User: The target is an isochorismatase family protein from Kurthia, possibly a single domain of it, and the binder is a nanobody.

Target sequence: MNTILVIIDVQQKIMDVMYDTERSMNKMVQLIQGAKVVEWPIFLFEQYPKGLGPTAKEIQQLLPNIQPIAKTTFSAFENEEFKQTLRTFKQKPQIILCGIETHICVYQTAIQLLEAGYDVWCIAEATSARTSESQNIGLALIQQAGGKIANNELVLFNALKDAKHSKFKEISQLIK

Starting nanobody: EVQLVESGGGLVQAGGSLRLSCVASGISISHDIMAWYRQPPGNERDWVATIWGDDTDIADSVKGRFTVSRDNAKNTLYLQMNSLEPEDTATYYCWDVQIRIWGQGTLVTVSS

A model of the two together, with the target as the first chain:
């Protein structure tokens, strides 16, 4: 099964003004750690990093070899290299989506992916916005468009499928 | 240090075959999205092939002639090129899509 993690714009300067940043950062870290255990390819995006600075250190430390994809569009799906990569496989991958802001870049990315026929799973606890109201609006519209709203435990246990999976102990310890 | 090193290029007659290799060091590529691109003289880099897990896709211009594969034990990406044509003359690069690094390239020259 082909699953990818897409991380949207988790840059320190942007995170500094988000709602409940400590909790959402912890969940983003947990999701990335889980994605590494189950070996999902990871795509990391940054919004206008010349002006908005780099991805938060907590995330960079988990992804030392990944170079972020810079964008000025709100939707990451507008990136032609990323779009081309997704189009080259007969079986569309499942997209696990996280990042900020829930109602802007995350929302627009989710909608475009859904319109293109991808299976999109937005990880609610690993998204944020400047207000909880904006986060909830973004999640509601993603769900209305056919996206699945999930959390870390749900998608990581879906990847395992069976308690006999070789990675079960690692994922269980991570989630506790 | 993370590196991708291509090899296997050279001069070949039209209709011939070559196998290109891309050896990765400093990372495992076994679960990465890997691609081959080529840059004909004086032109932009063109996508040639992509591999992800067991899935592959090949550019229409070389479909049926080129195949991409991976040997996880050797941490190596391959491009098998058959029925080569002069239009296939280019520098061939491997690319790790997530890490976004290129190899140095290996030159393939196909003479008529």
């Amino acid at each position: 099964m082909n699953t990818i993690l897409v991380i949207i714009d988790v840059q320190q300067k942007i995170m500094d003004v988000m709602y409940d940043t400590e909790r959402s950062m912890n969940k983003m870290v947990q999701l990335i750690q889980g994605a590494k255990v189950v070996e999902w390819p990871i795509f990391l995006f940054e919004q206008y990093p010349k002006g908005l600075g780099p991805t938060a250190k907590e995330i960079q430390q988990l992804l030392p070899n990944i170079q972020p994809i810079a964008k000025t569009t709100f939707s990451a799906f507008e990136n032609e290299e990323f779009k081309q990569t997704l189009r080259t496989f007969k079986q569309k991958p499942q997209i696990i989506l996280c990042g900020i802001e829930t109602h802007i870049c995350v929302y627009q990315t989710a909608i475009q992916l859904l319109e293109a026929g991808y299976d999109v799973w937005c990880i609610a606890e690993a998204t944020s916005a400047r207000t909880s109201e904006s986060q909830n609006i973004g999640l509601a519209l993603i769900q209305q468009a056919g996206g699945k709203i999930a959390n870390n435990e749900l998608v990581l246990f879906n990847a395992l499928k069976d308690a006999k999976h070789s990675k079960f102990k690692e994922i269980s310890q991570l989630i506790k | 240090e993370v590196q991708l090193v291509e090899s296997g290029g050279g001069l070949v007659q039209a209709g011939g075959s070559l196998r290109l290799s891309c050896v990765a060091s400093g990372i495992s590529i076994s679960h990465d999205i890997m691609a081959w691109y080529r840059q004909p003289p004086g032109n932009e880099r063109d996508w040639v092939a992509t591999i992800w897990g067991d899935d592959t896709d090949i550019a229409d211009s070389v479909k049926g002639r080129f195949t991409v594969s991976r040997d996880n034990a050797k941490n190596t990406l391959y491009l098998q090129m058959n029925s080569l044509e002069p239009e296939d003359t280019a520098t061939y690069y491997c690319w790790d899509v997530q890490i976004r690094i290129w190899g140095q390239g290996t030159l393939v020259t196909v003479s008529s």

Where does the nanobody sit?

Advisor: It covers a patch of strand, helix and loop. Its CDR2 lies against target residues N2, P41, T88 and F89, its CDR3 reaches F43, Q67, I69 and E81, and its CDR1 lies by E39, P41 and N65. Numbering runs sequentially along each chain, not by an antibody scheme. All structures and binding effects here are computed estimates, untested by experiment. Each mutant is compared with the parent, meaning the best design so far.

User: Is I99A in the binder likely to reinforce the interaction?

Advisor: Yes, it is predicted to, and this mutant becomes the parent. In CDR3, I99 rests against target N65, whereas alanine only grazes N65 and Q67. Its neighbor Q98 leaves target P41 and forms a backbone-to-backbone hydrogen bond with target Q67, while binder W52 picks up target T3. The smaller side chain may let the loop settle close enough for the backbones to pair.

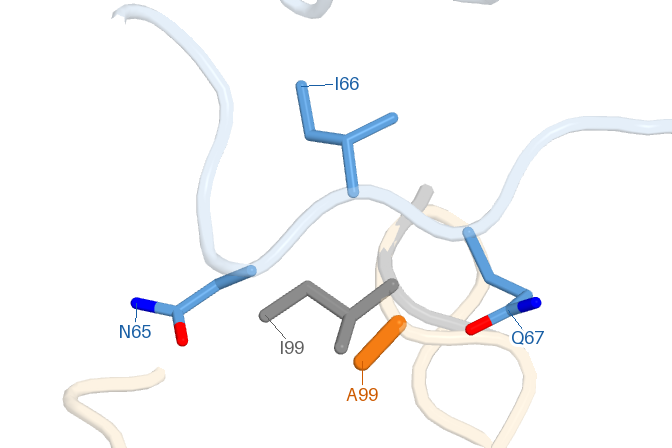
I99A beside target N65, I66 and Q67, with the old side chain in gray, the new one in orange and target residues in blue. These views use one predicted model apiece and draw its polar contacts as dashes; the text follows the consensus of the predictions, so the two can differ.

User: What would you anticipate from R100T?

Advisor: A large decline in predicted binding. R100, in CDR3, lies along target Q67 and I69, hydrogen-bonds to the backbone of P68 and forms a salt bridge with E81. Threonine is short and uncharged, so it probably cannot span these partners. The mutant has no reliable modeled placement, which leaves its contacts unknown.

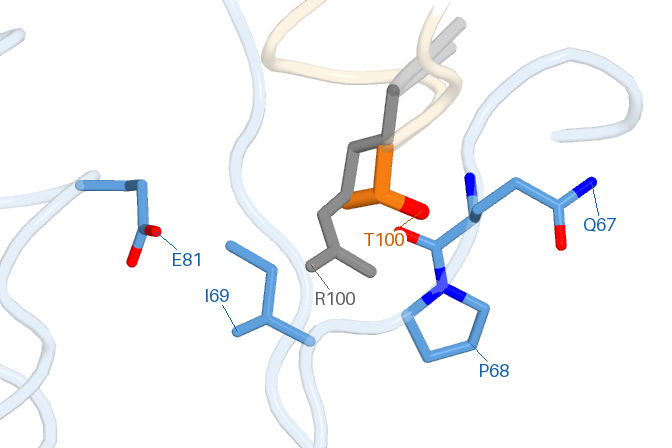
R100T with target Q67, P68, I69 and E81.

User: Give a verdict on R100K: tighter, looser or the same?

Advisor: Looser, by prediction. Lysine keeps the salt bridge to target E81 and the contact with Q67, but loses I69 and the hydrogen bond to P68. Charge alone seems insufficient: arginine's broad, flat tip can donate hydrogen bonds to an acid and a backbone carbonyl at once.

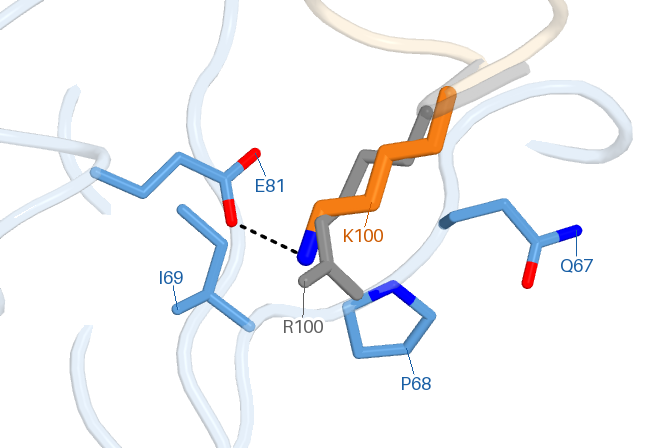
R100K with target Q67, P68, I69 and E81.

User: Is D55N likely to hurt the interaction?

Advisor: No, predicted binding stays about the same, and the parent keeps D55. Either side chain at this CDR2 position hydrogen-bonds to target N2, so the charge appears unnecessary. Binder H31 loses its hydrogen bond to target E39 at no evident cost.

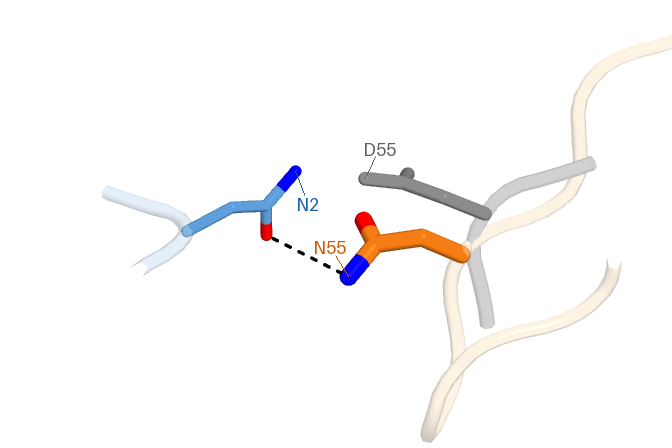
D55N beside target N2.

User: Does Q98Y push affinity up or down?

Advisor: Down, and sharply, in the prediction. Binder Q98 pairs its backbone with that of target Q67. Tyrosine has the same backbone atoms, yet the mutant cannot be placed on the target with confidence. The bulky ring might crowd CDR3 out of position, though there are no new contacts to confirm that.

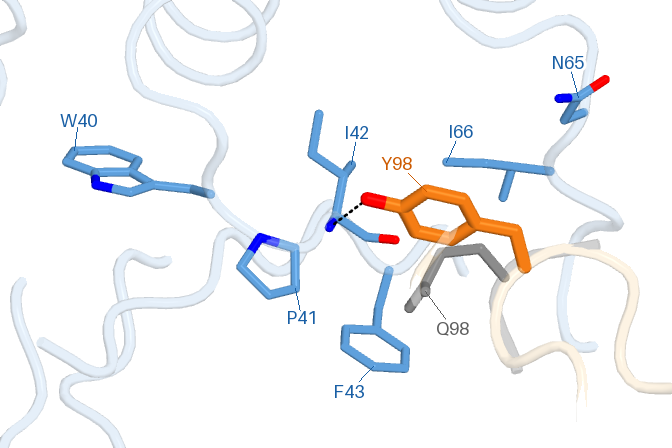
Q98Y among target W40, P41, I42, F43, N65 and I66.

User: If T56I were the only difference from the parent, would binding remain the same?

Advisor: No, it is expected to increase, so T56I joins I99A in the parent. In CDR2, T56 only brushes target K90, and isoleucine makes no lasting contact with the target. The contacts do not explain this gain.

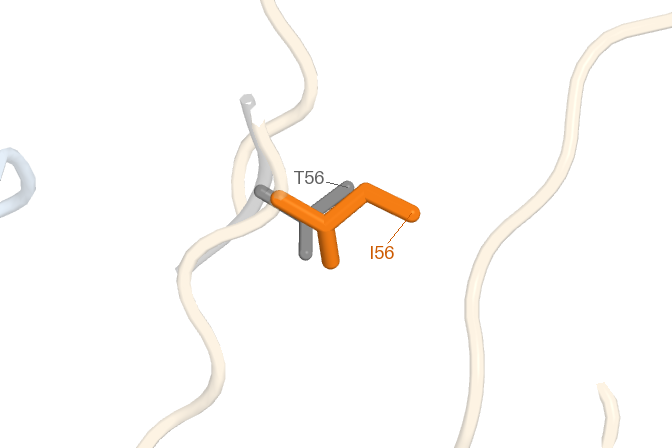
T56I, with no target residue near enough to be drawn.

User: Is T50A likely to strengthen the interaction?

Advisor: No, it is predicted to undermine it badly. In the parent, T50 of CDR2 hydrogen-bonds to target T88 and sits against F89. Alanine still touches F89 but has no hydroxyl for the bond. Binder W52 also loses target T3, and binder D57 stops leaning on target K90, suggesting that this small polar residue helps seat the whole loop.

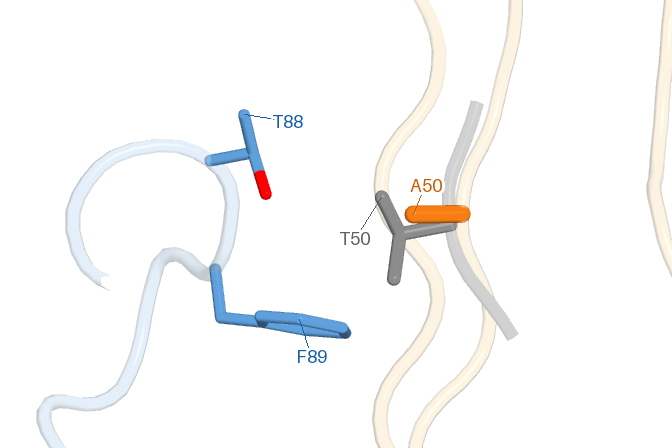
T50A with target T88 and F89.

User: What outcome would you expect from A99V?

Advisor: A steep decline in modeled binding. Valine restores contact with target N65, much as the original isoleucine had. Over in CDR2, D57 loses target F89 and its hydrogen bond to the K90 backbone. A like-charge approach between binder K63 and target K90 also goes, without making up the loss. A branched side chain at 99 may tilt the binder, gaining local contact at the expense of fit elsewhere.

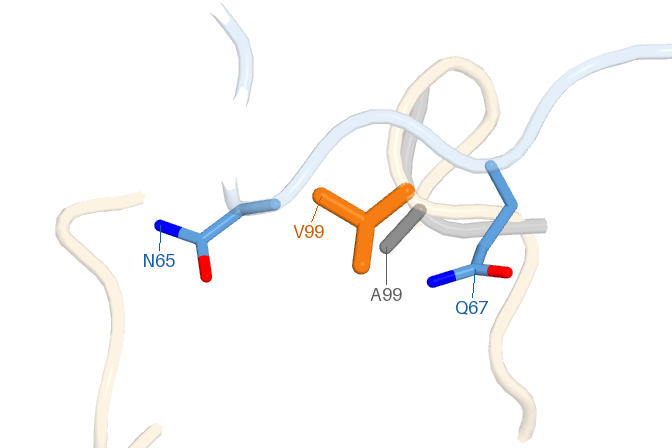
A99V beside target N65 and Q67.

User: Tighter, looser or the same with D57N?

Advisor: Tighter, as modeled, and D57N is carried forward. Both residues lie against target T88, F89 and K90, but the hydrogen bond moves from the backbone of K90 to that of T88. Unlike aspartate, asparagine can donate to a carbonyl, which may suit the end of this target helix. Binder T50 now also nestles against T88, and binder K63 no longer sits close to the like-charged K90. Binder R100 loses some packing against target E81 but keeps the salt bridge.

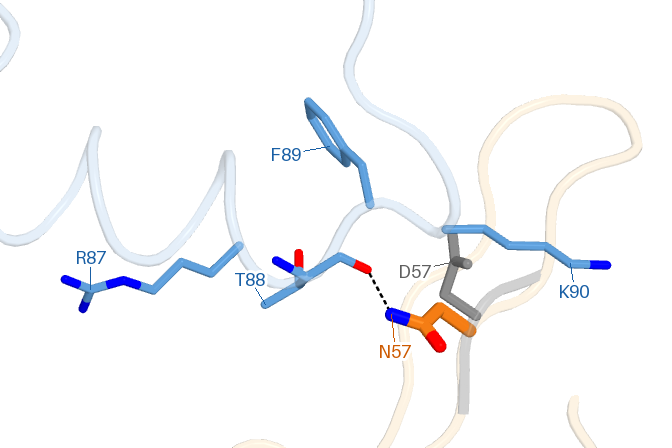
D57N with target R87, T88, F89 and K90.

User: Would W52Y harm the interaction?

Advisor: No, it is predicted to stay about the same, and W52 remains. This CDR2 tryptophan spreads over target N2, T3, I4, P41, F89 and P93. Tyrosine keeps P41, reaches M1 and hydrogen-bonds to the backbone of E39. Binder D55 switches its hydrogen bond from target N2 to the M1 backbone, while binder T50 loses its packing against T88 and F89. The new contacts plausibly offset the lost hydrophobic coverage.

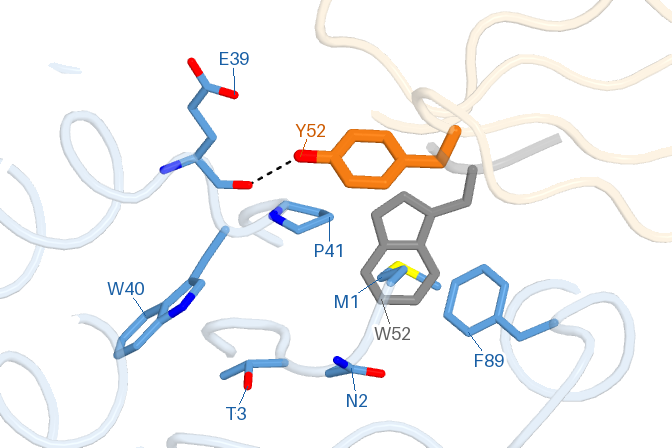
W52Y among target M1, N2, T3, E39, W40, P41 and F89.

User: Which way does A99G move affinity?

Advisor: Neither way, the prediction suggests, so alanine stays. Glycine likewise only skims target N65 and Q67, and binder Q98 adds a hydrogen bond to the backbone of target I42 with no clear benefit. Taken with isoleucine and valine, this implies that position 99 mainly needs to be small.

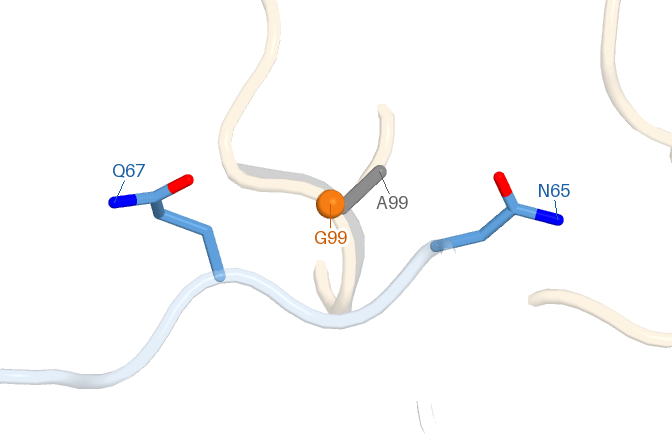
A99G beside target N65 and Q67.

User: With N57E as the only change, would binding hold steady?

Advisor: No, it is computed to fall a long way. Glutamate still touches target T88, F89 and K90, but bonds to the backbone of K90 instead of T88, as aspartate did. Binder T50 loses its packing against T88, and a regained bond from binder H31 to target E39 does not compensate. Both acids lack asparagine's donor group, and glutamate's extra length may be a further burden.

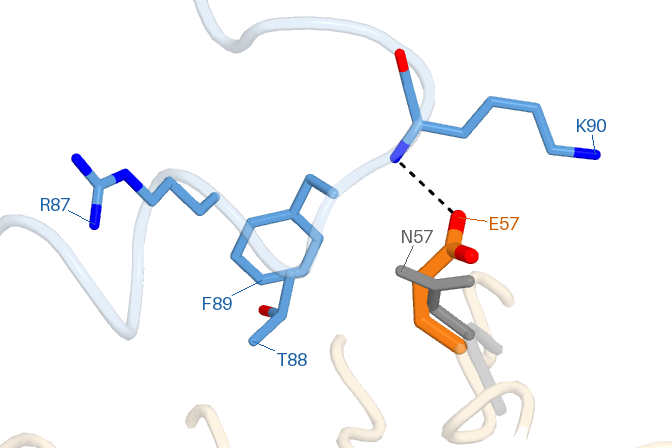
N57E with target R87, T88, F89 and K90.

User: Is N57W likely to reinforce the interaction?

Advisor: No, it is expected to weaken it. Tryptophan lies against target F89 and K90 but gives up T88, including the backbone hydrogen bond, and binder T50 again loses its packing there. Binder Q98 and R100 gain contact with target I66 and E81, respectively. Bulk seems a poor substitute for a well-placed amide.

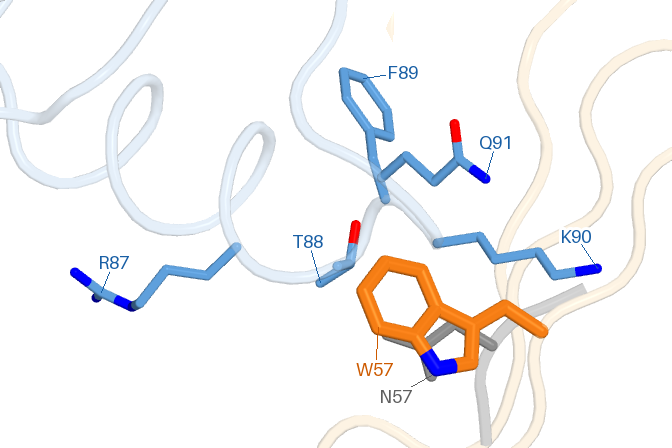
N57W with target R87, T88, F89, K90 and Q91.

User: What do you anticipate for I27L?

Advisor: Essentially no change in predicted binding, so I27 stays. This CDR1 isoleucine rests on target N65, which leucine hardly reaches. That contact appears to contribute little.

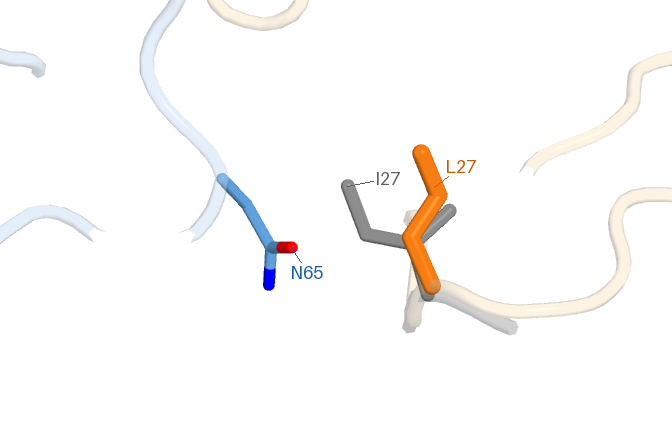
I27L beside target N65.

User: What is the verdict on D55S?

Advisor: About the same modeled binding, and the parent is unchanged. Serine drops the hydrogen bond to target N2 and makes only glancing contact with N2 and K90. Since aspartate, asparagine and serine fare alike, that bond looks dispensable.

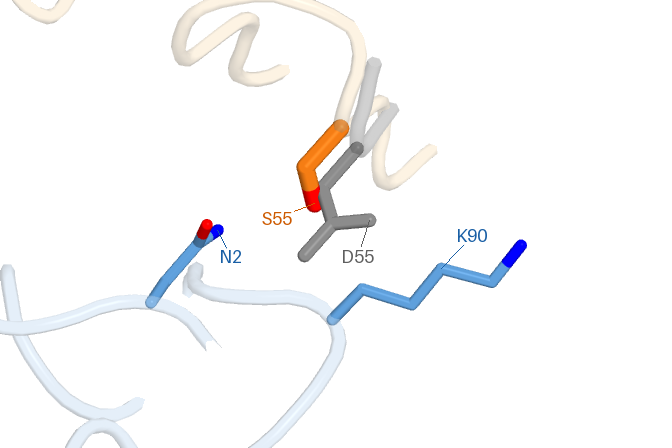
D55S with target N2 and K90.

User: Is R100Y likely to hurt?

Advisor: Yes, it is predicted to hurt a great deal. Tyrosine touches target Q67 and E81 and hydrogen-bonds to E81, but the salt bridge, the bond to P68 and the contact with I69 are gone. Lysine loses less than either neutral replacement, which suggests that both positive charge and arginine's shape matter.

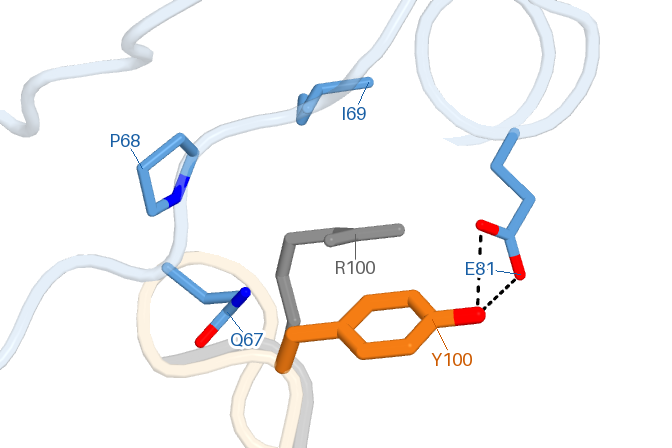
R100Y with target Q67, P68, I69 and E81.

User: Does H31G send affinity up or down?

Advisor: In neither direction, as computed, so H31 is kept. In the current parent this CDR1 histidine only grazes target E39, and glycine has no persistent target contact. There seems to be little here to lose.

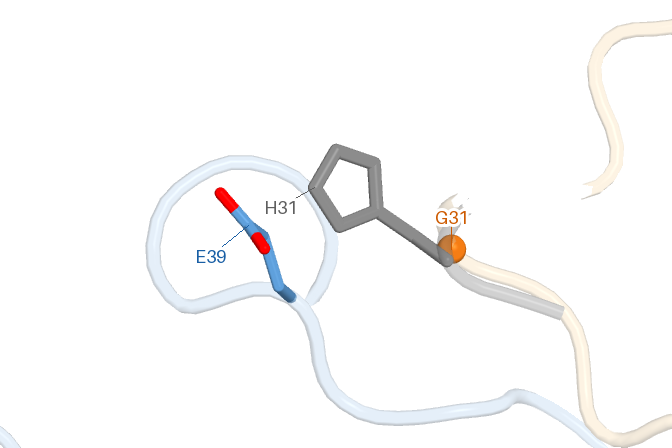
H31G beside target E39.

User: Which design comes out best, and what does this target want from a binder?

Advisor: The best carries I99A, T56I and D57N, and its predicted binding is far better than that of the starting nanobody, with a confidently modeled interface.

Final nanobody: EVQLVESGGGLVQAGGSLRLSCVASGISISHDIMAWYRQPPGNERDWVATIWGDDINIADSVKGRFTVSRDNAKNTLYLQMNSLEPEDTATYYCWDVQARIWGQGTLVTVSS

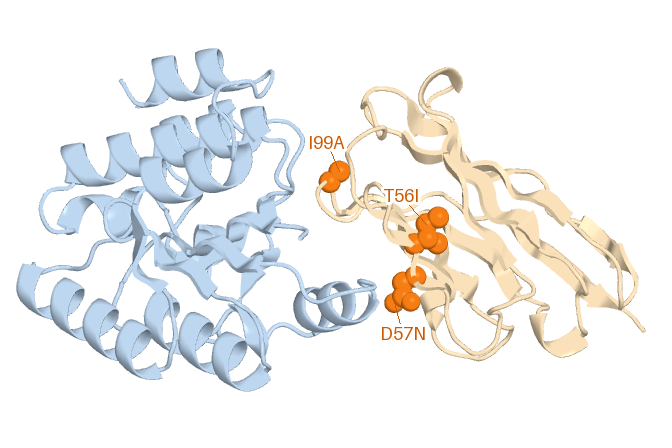
The whole final complex, with the target in pale blue, the binder in pale orange and the side chains that differ from the start as orange spheres.

In CDR3, the predictions favor arginine at 100, linking target E81 with the P68 backbone. They also favor keeping glutamine at 98, whose backbone pairs with target Q67, next to a small alanine or glycine at 99.

In CDR2, they favor compact hydrogen-bonding residues facing target T88: threonine at 50 and asparagine at 57. Either tryptophan or tyrosine serves at 52, over target P41, and isoleucine is preferred to threonine at 56 for reasons the contacts do not reveal. Binder positions 27, 31 and 55 tolerate the changes tried. Binder I33, W47 and V97 add hydrophobic contact, but their importance is untested.

The predictions argue against replacing R100, removing the hydroxyl at 50, or placing tyrosine at 98, a branched side chain at 99, or an acid or a bulky ring at 57.